Fitting a minibinder to the sporulation protein YabP

A surface that mixes exposed hydrophobic side chains with acidic ones poses a chemical problem: a binder has to cover the greasy parts without stripping water from charges that it leaves unpaired. This site on the sporulation protein YabP, from Eubacteriales, presented such a surface, with phenylalanines, valines and a methionine lying among glutamates and an aspartate on its strands.

Target sequence: MDTKKHTLSMIERKRLVITGVKEVFSFDEEEIELEIFEEGYMFLQGMDLHIVKMNVDTGELVVEGLISEIAYEEITTKKKSSVFGFFNK

Starting minibinder, 66 residues: SERAIQQAEIAIEILERNQGYPPEVLDRIVEKALRRIRGYRERGVPGMEDAERFAEEFLAEVRAAQ

Folding the sequences together gives this model.
Amino acid sequence: MDTKKHTLSMIERKRLVITGVKEVFSFDEEEIELEIFEEGYMFLQGMDLHIVKMNVDTGELVVEGLISEIAYEEITTKKKSSVFGFFNK
Amino acid sequence: SERAIQQAEIAIEILERNQGYPPEVLDRIVEKALRRIRGYRERGVPGMEDAERFAEEFLAEVRAAQ
């Protein structure tokens, strides 16, 4: 059973529920960086961003603030890691 | 405030969960967490001292151990 299926649910660009989250790497009030199971890396941009809930067992992350951009970095193009792995060298 | 305390606790949890990553990754993660915690302390949020100390010690361990 695939319990890590990725979904996004957003209300008013102010509340975003993300599932399938493998890891959260960093966050500040303008940017959140995370990894999604089977999808690669995901970046949120916005204003006054904060994490309301982080549930490691379900892979659920709830973010509030004003969301302006949601972007993915795909890792399958050259089998290289995201910015973390590539940037380390 | 309650929100700031929660965000600091979440930042610490992120540090604890990511200990297996390469040192350059950990350094960046902990610097963001520390900047957030110090920002709260500078804005007068009470109770940030323990979180700040934890993040500083974590950073020192990252730089020393790897």

All structures and all changes in binding described here came from prediction, not from measurement. In the starting model, the binder's first helix lay across target F25, F27, I51 and M54, while its second faced target D28, E31 and E33. Each variant was made from, and compared with, the best design so far, called the template. Mutations always refer to the binder.

The mutation K32->M, in the second helix, was predicted to weaken binding greatly. The lysine had formed salt bridges with target D28 and E31, and with methionine the binder could not be placed reliably. Methionine has a similar reach but no charge, so it probably suited this acidic patch poorly.

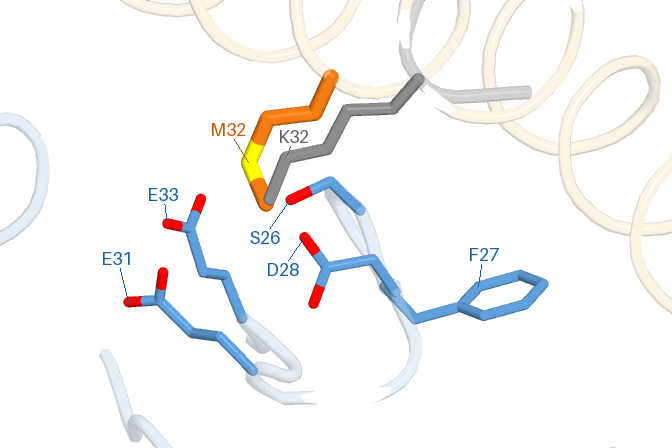
K32->M near target D28, E31 and E33, with the old side chain in gray, the new one in orange and target residues in blue. Each close-up shows one of several predicted models, with close polar atoms joined by dashes; the text counts only contacts that most of the models share.

In the first helix, R17->N was predicted to weaken binding. Arginine had paired with target E23 while resting against target V56, and the variant gave no trustworthy model of the complex. A short, neutral asparagine could presumably supply neither the charge nor the reach.

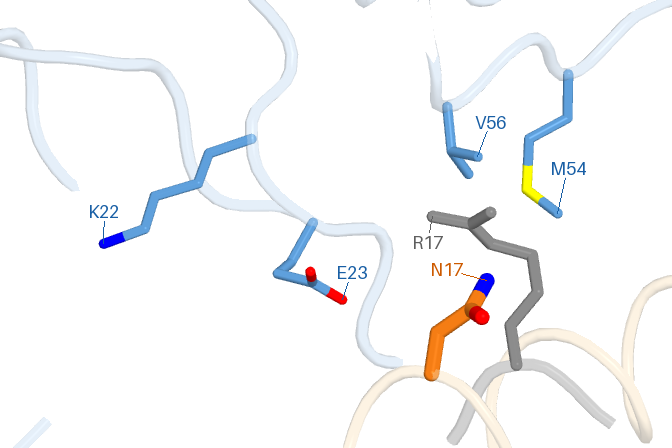
R17->N beside target K22, E23, M54 and V56.

R28->K, in the second helix, left predicted binding about the same. The arginine's salt bridge to target E33 and its contact with target F84 disappeared, and lysine found no lasting partner. A salt bridge in a model can evidently contribute little, perhaps because water solvates exposed charges nearly as well.

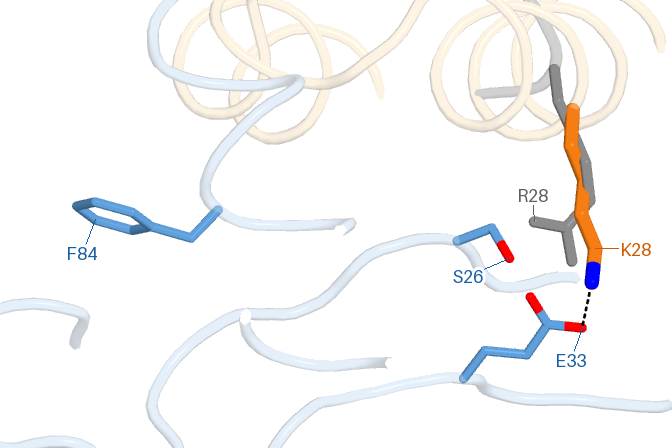
R28->K with target S26, E33 and F84.

Reversing that charge with R28->E also made no clear difference to predicted binding. Glutamate exchanged target E33 and F84 for a hydrogen bond to target S82 and contact with target V83. Elsewhere, binder Y21 and E24 reached target F87 and F86, respectively, while binder K32 lost its bridge to target D28. Position 28 appeared tolerant, and the starting design remained the template.

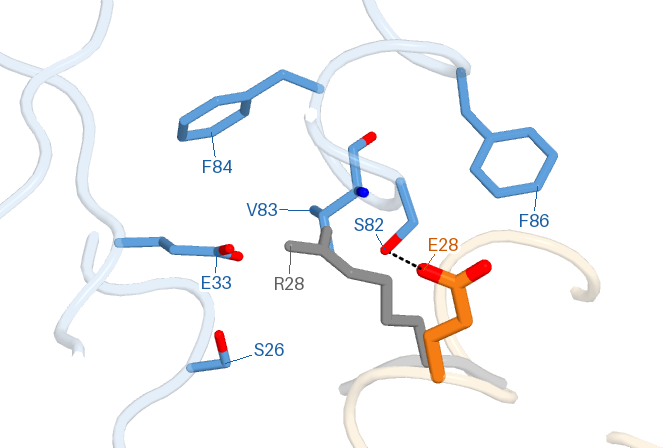
R28->E with target E33, S82, V83 and F84.

A11->L + I29->R, one mutation in each of these helices, was predicted to strengthen binding greatly, and the variant became the template. Leucine met target F27, as alanine had, but offered more hydrophobic surface. Arginine kept the isoleucine's contact with target F25 and extended to target S26. The binder shifted: its K32 gained a hydrogen bond to target S26 and touched target D28 without the salt bridge, its R36 bonded to the backbone of target D28, and its N18 let go of target E23. Fuller coverage of the strand may explain the gain, but neither mutation was tested alone.

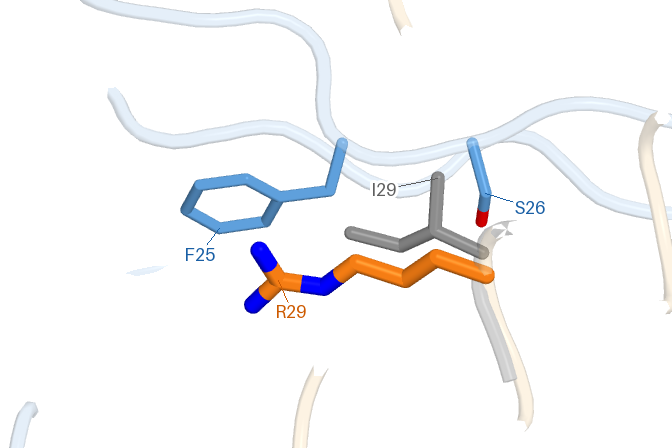
I29->R near target F25 and S26, with the old binder laid onto the new pose.

A large weakening of binding was predicted for R17->M + Y21->A. Methionine still touched target V56 but gave up the salt bridge to target E23. In the loop between the helices, alanine lost the tyrosine's contact with target F25, and the binder moved. Either the missing charge or the missing ring could have been responsible.

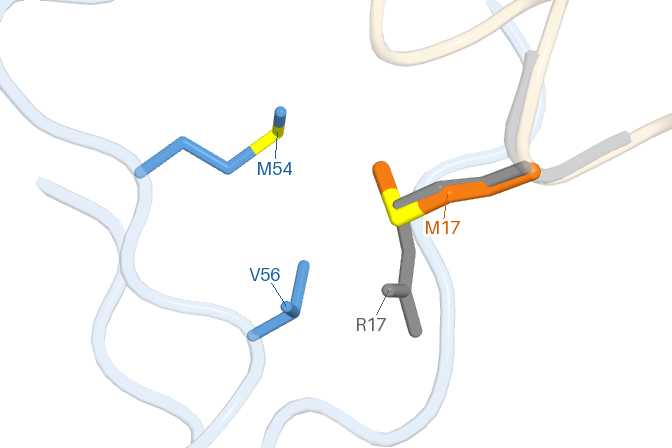
R17->M near target M54 and V56, with the old binder laid onto the new pose.

Q7->F + L11->V, both in the first helix, was predicted to weaken binding sharply. Glutamine had touched target F27 and H50 and hydrogen-bonded to the backbone of target I51, while leucine had lain against target F27. No dependable complex emerged. Phenylalanine cannot make that hydrogen bond, and valine is shorter than leucine and less suited to a helix, so both were plausible causes.

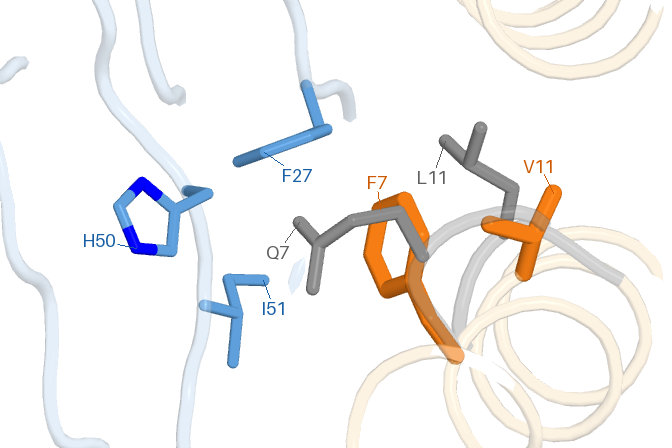
Q7->F + L11->V with target F27, H50 and I51.

With I14->T, binding was predicted to weaken. From the first helix, isoleucine had contacted target V24, F25, F27 and M54, of which threonine retained only V24. Binder Q7 also lost touch with target F27. New contacts from binder L26, F54 and F58 to target F84 or F86 did not compensate, suggesting that the smaller, more polar residue fitted this hydrophobic cluster poorly.

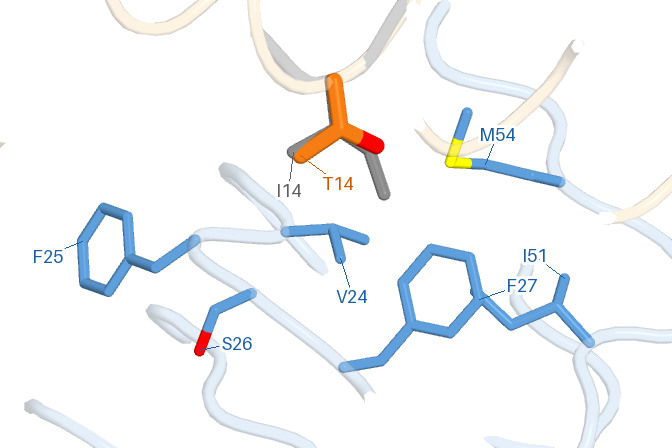
I14->T among target V24, F25, F27 and M54.

N18->L, at the end of the first helix, was predicted to strengthen binding and was carried forward. Asparagine had hydrogen-bonded to the backbone of target V24, whereas leucine lay against target E23 and F25. As the binder resettled, its R17 bonded to the backbone of target K22, its Y21 bonded to target E23, and its V25 met target F87. Binder K32 lost its bonds to target S26 and E31, and binder R36 its bond to the backbone of target D28. Nonpolar cover for target F25, together with the new contacts, apparently outweighed those losses.

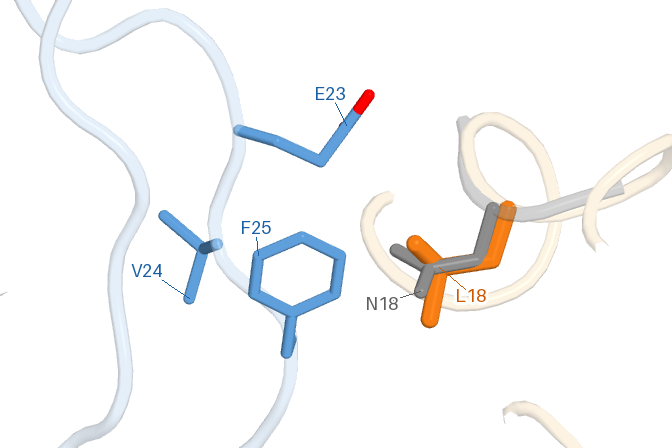
N18->L near target E23, V24 and F25, with the old binder laid onto the new pose.

The loop mutation Y21->K was predicted to weaken binding. Lysine still touched target E23 and F25, but it lacked the tyrosine's hydrogen bond to that glutamate and formed no salt bridge instead. Binder R17, V25 and R36 also lost contacts. A nearby acid does not guarantee that a lysine will help, and here a rigid ring bearing a hydroxyl probably matched the surface better.

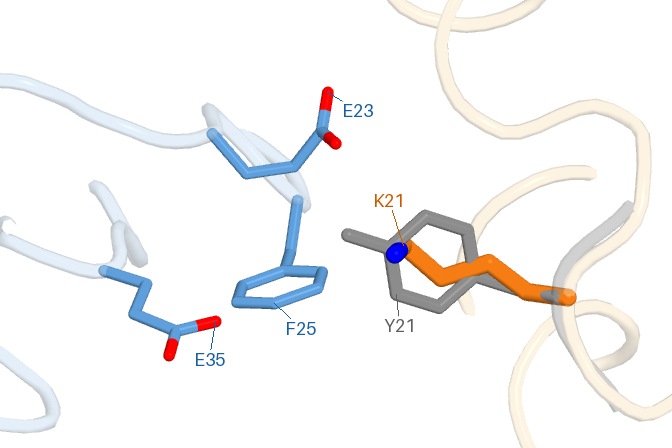
Y21->K with target E23, F25 and E35.

Weaker binding was predicted for R3->S + L11->F, in the first helix. Serine dropped the arginine's salt bridge to target D48 and its contact with target H50, while phenylalanine stayed on target F27. Binder A33 and R36 gained contacts, but binder Q6 lost its bond to the backbone of target V52, and binder Q7 came away from target F27 and H50. The start of the helix seemed to have loosened, though this variant alone could not show which mutation was responsible.

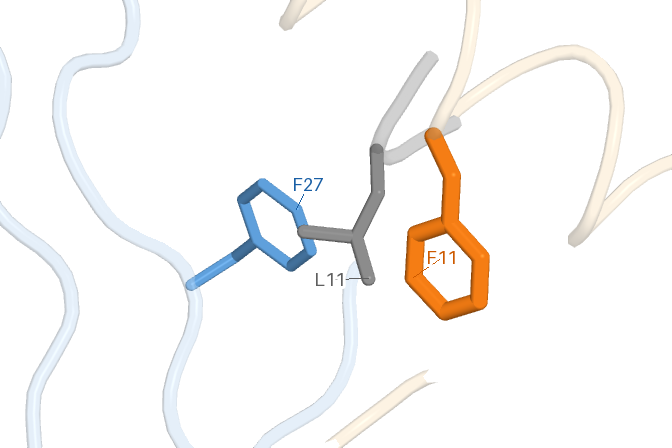
L11->F beside target F27.

R36->Q, in the second helix, was predicted to strengthen binding, giving a new template. Arginine had touched target F27 and D28 and bonded to the backbone of the former, whereas glutamine touched only target D28. Those contacts alone did not explain the gain. However, binder K32 now lay along target S26 and F27 and recovered its bridge to target E31, so removing a bulky positive neighbor may have let the lysine settle.

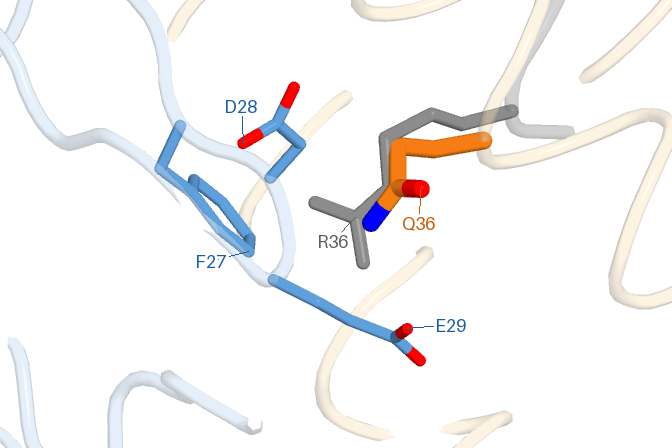
R36->Q with target F27, D28 and E29.

Predicted binding was essentially unchanged by E24->D, early in the second helix. The shorter acid lost contact with target F84, and far away binder R3 gained a salt bridge to target D48. The lost contact seemed dispensable, but the mutation offered no advantage and was not kept.

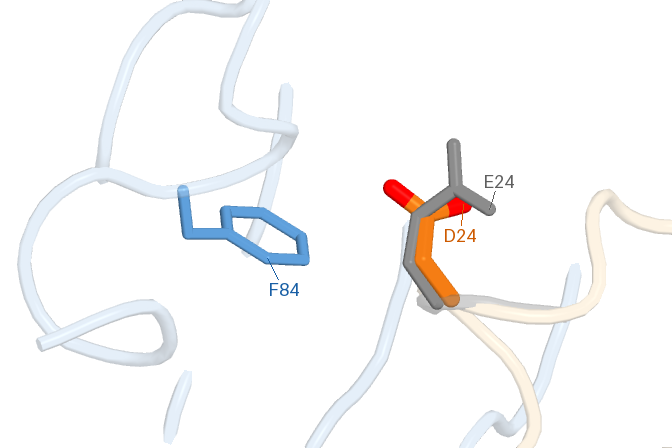
E24->D beside target F84.

K32->P + R35->Y was predicted to weaken binding severely. Lysine had run along target S26, F27 and D28, with a hydrogen bond to the serine and salt bridges to target D28 and E31. Proline kept none of this and may also have distorted the second helix. Position 35 had no persistent partner before or after, while binder L18, R29 and Q36 lost contact with target E23, S26 and D28, respectively.

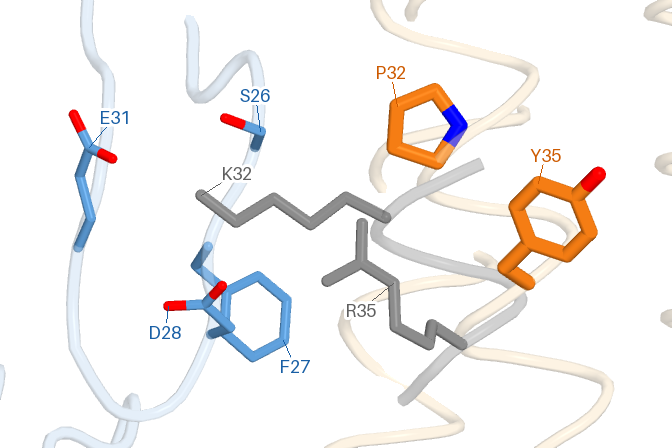
K32->P + R35->Y with target S26, F27, D28 and E31.

For the single mutation K32->L, the prediction was much weaker binding. Leucine only grazed target S26, and binder L18, R29 and Q36 lost the same contacts as in the proline variant. Because leucine and methionine both suit helices, their results pointed to a need for the lysine's charged tip, even though its individual salt bridges had come and gone in other variants without a net penalty.

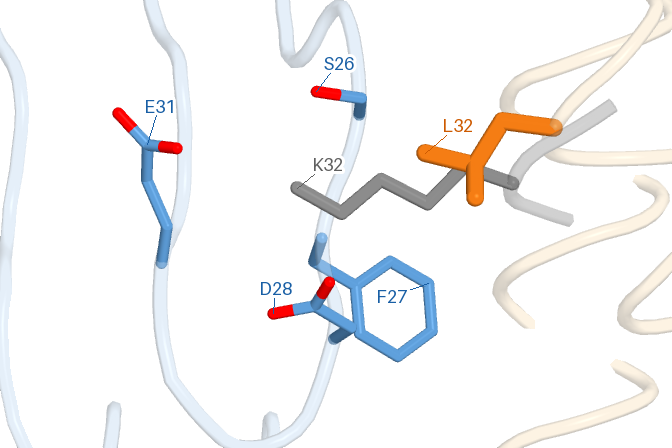
K32->L with target S26, F27, D28 and E31.

I14->Y was predicted to weaken binding greatly. Isoleucine had nestled among target V24, F27 and M54, and with tyrosine the binder's placement became uncertain. The large ring and its hydroxyl probably could not be accommodated. Together with the threonine result, this suggested a position sensitive to size and polarity.

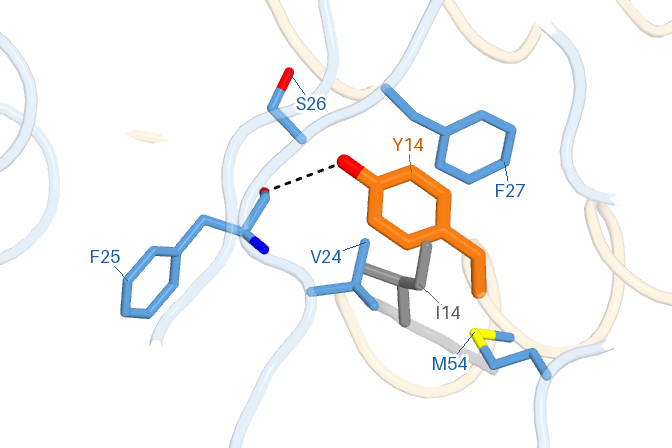
I14->Y among target V24, F25, F27 and M54.

On its own, R3->S had no appreciable effect on predicted binding and was not adopted. Serine gave up the arginine's hydrogen bond and contact with target H50, which therefore seemed to matter little. By inference, L11->F was the likelier cause of the earlier loss with R3->S + L11->F, although the template had changed in between.

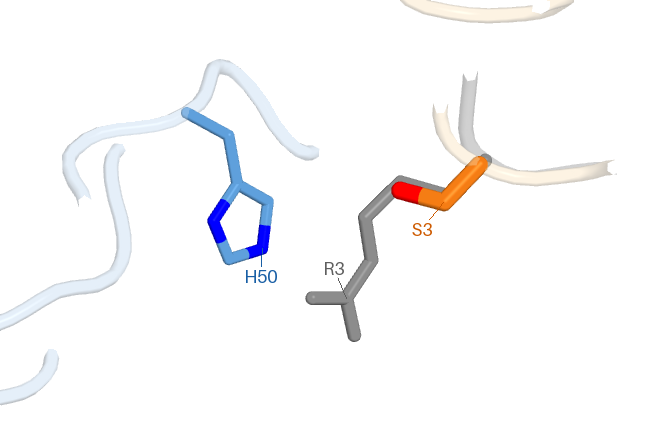
R3->S beside target H50.

Binding was predicted to weaken greatly with L18->W + R29->F. Leucine had covered target E23 and F25. Arginine by now touched target F25, S26 and F87, bridged to target E33 and bonded to the backbone of target F87. The variant could not be positioned with confidence. Tryptophan may have been too bulky, and phenylalanine could not replace the arginine's polar bonds, but the effects were not separable.

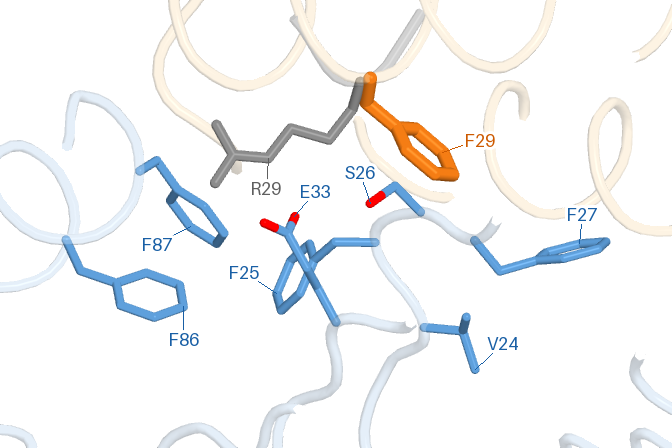
R29->F near target F25, S26, E33 and F87, with the variant laid onto the earlier design's pose.

I10->V, in the first helix, left predicted binding about level, and the template was retained. Valine reached target F27, I51 and M54 just as isoleucine had, which probably explained the tolerance. Binder Q36 gained a bond to the backbone of target F27, while binder K32 lost its packing against target S26 and F27.

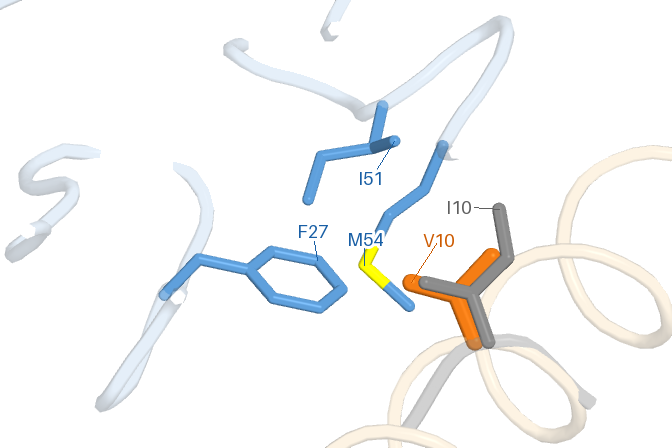
I10->V with target F27, I51 and M54.

The best design overall carried A11->L + N18->L + I29->R + R36->Q. It was predicted to bind far more strongly than the starting design, and its interface was modelled with confidence.

Final sequence: SERAIQQAEILIEILERLQGYPPEVLDRRVEKALRQIRGYRERGVPGMEDAERFAEEFLAEVRAAQ

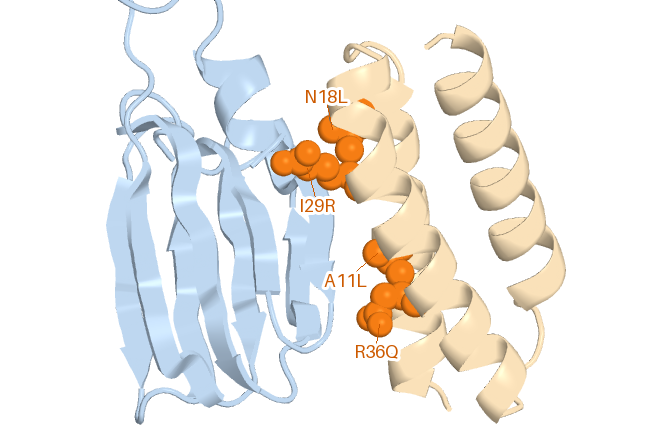
The whole final complex, with the target in pale blue, the binder in pale orange and the side chains that differ from the start as orange spheres.

Taken together, the predictions favored medium-sized aliphatic side chains along the binder's first helix, over target V24, F25, F27, I51 and M54: isoleucine or valine at position 10, leucine at 11 and 18, and isoleucine at 14. Beside them, binder Q6 and Q7 hydrogen-bonded to the target backbone, though neither was tested alone. Around this core, the favored residues combined a nonpolar body with a polar tip: binder R17 and Y21 toward target E23, binder R29 across target F25 toward target E33, and especially binder K32 at target S26, D28 and E31, with glutamine preferred to arginine at nearby position 36. Binder positions 3, 24 and 28 tolerated the substitutions tried. The predictions argued against removing the positive charge at 17 or 32, replacing the tyrosine at 21, or putting a smaller polar or larger aromatic residue at 14. Less directly, through paired mutations, they also disfavored aromatic rings at 7, 11, 18 and 29.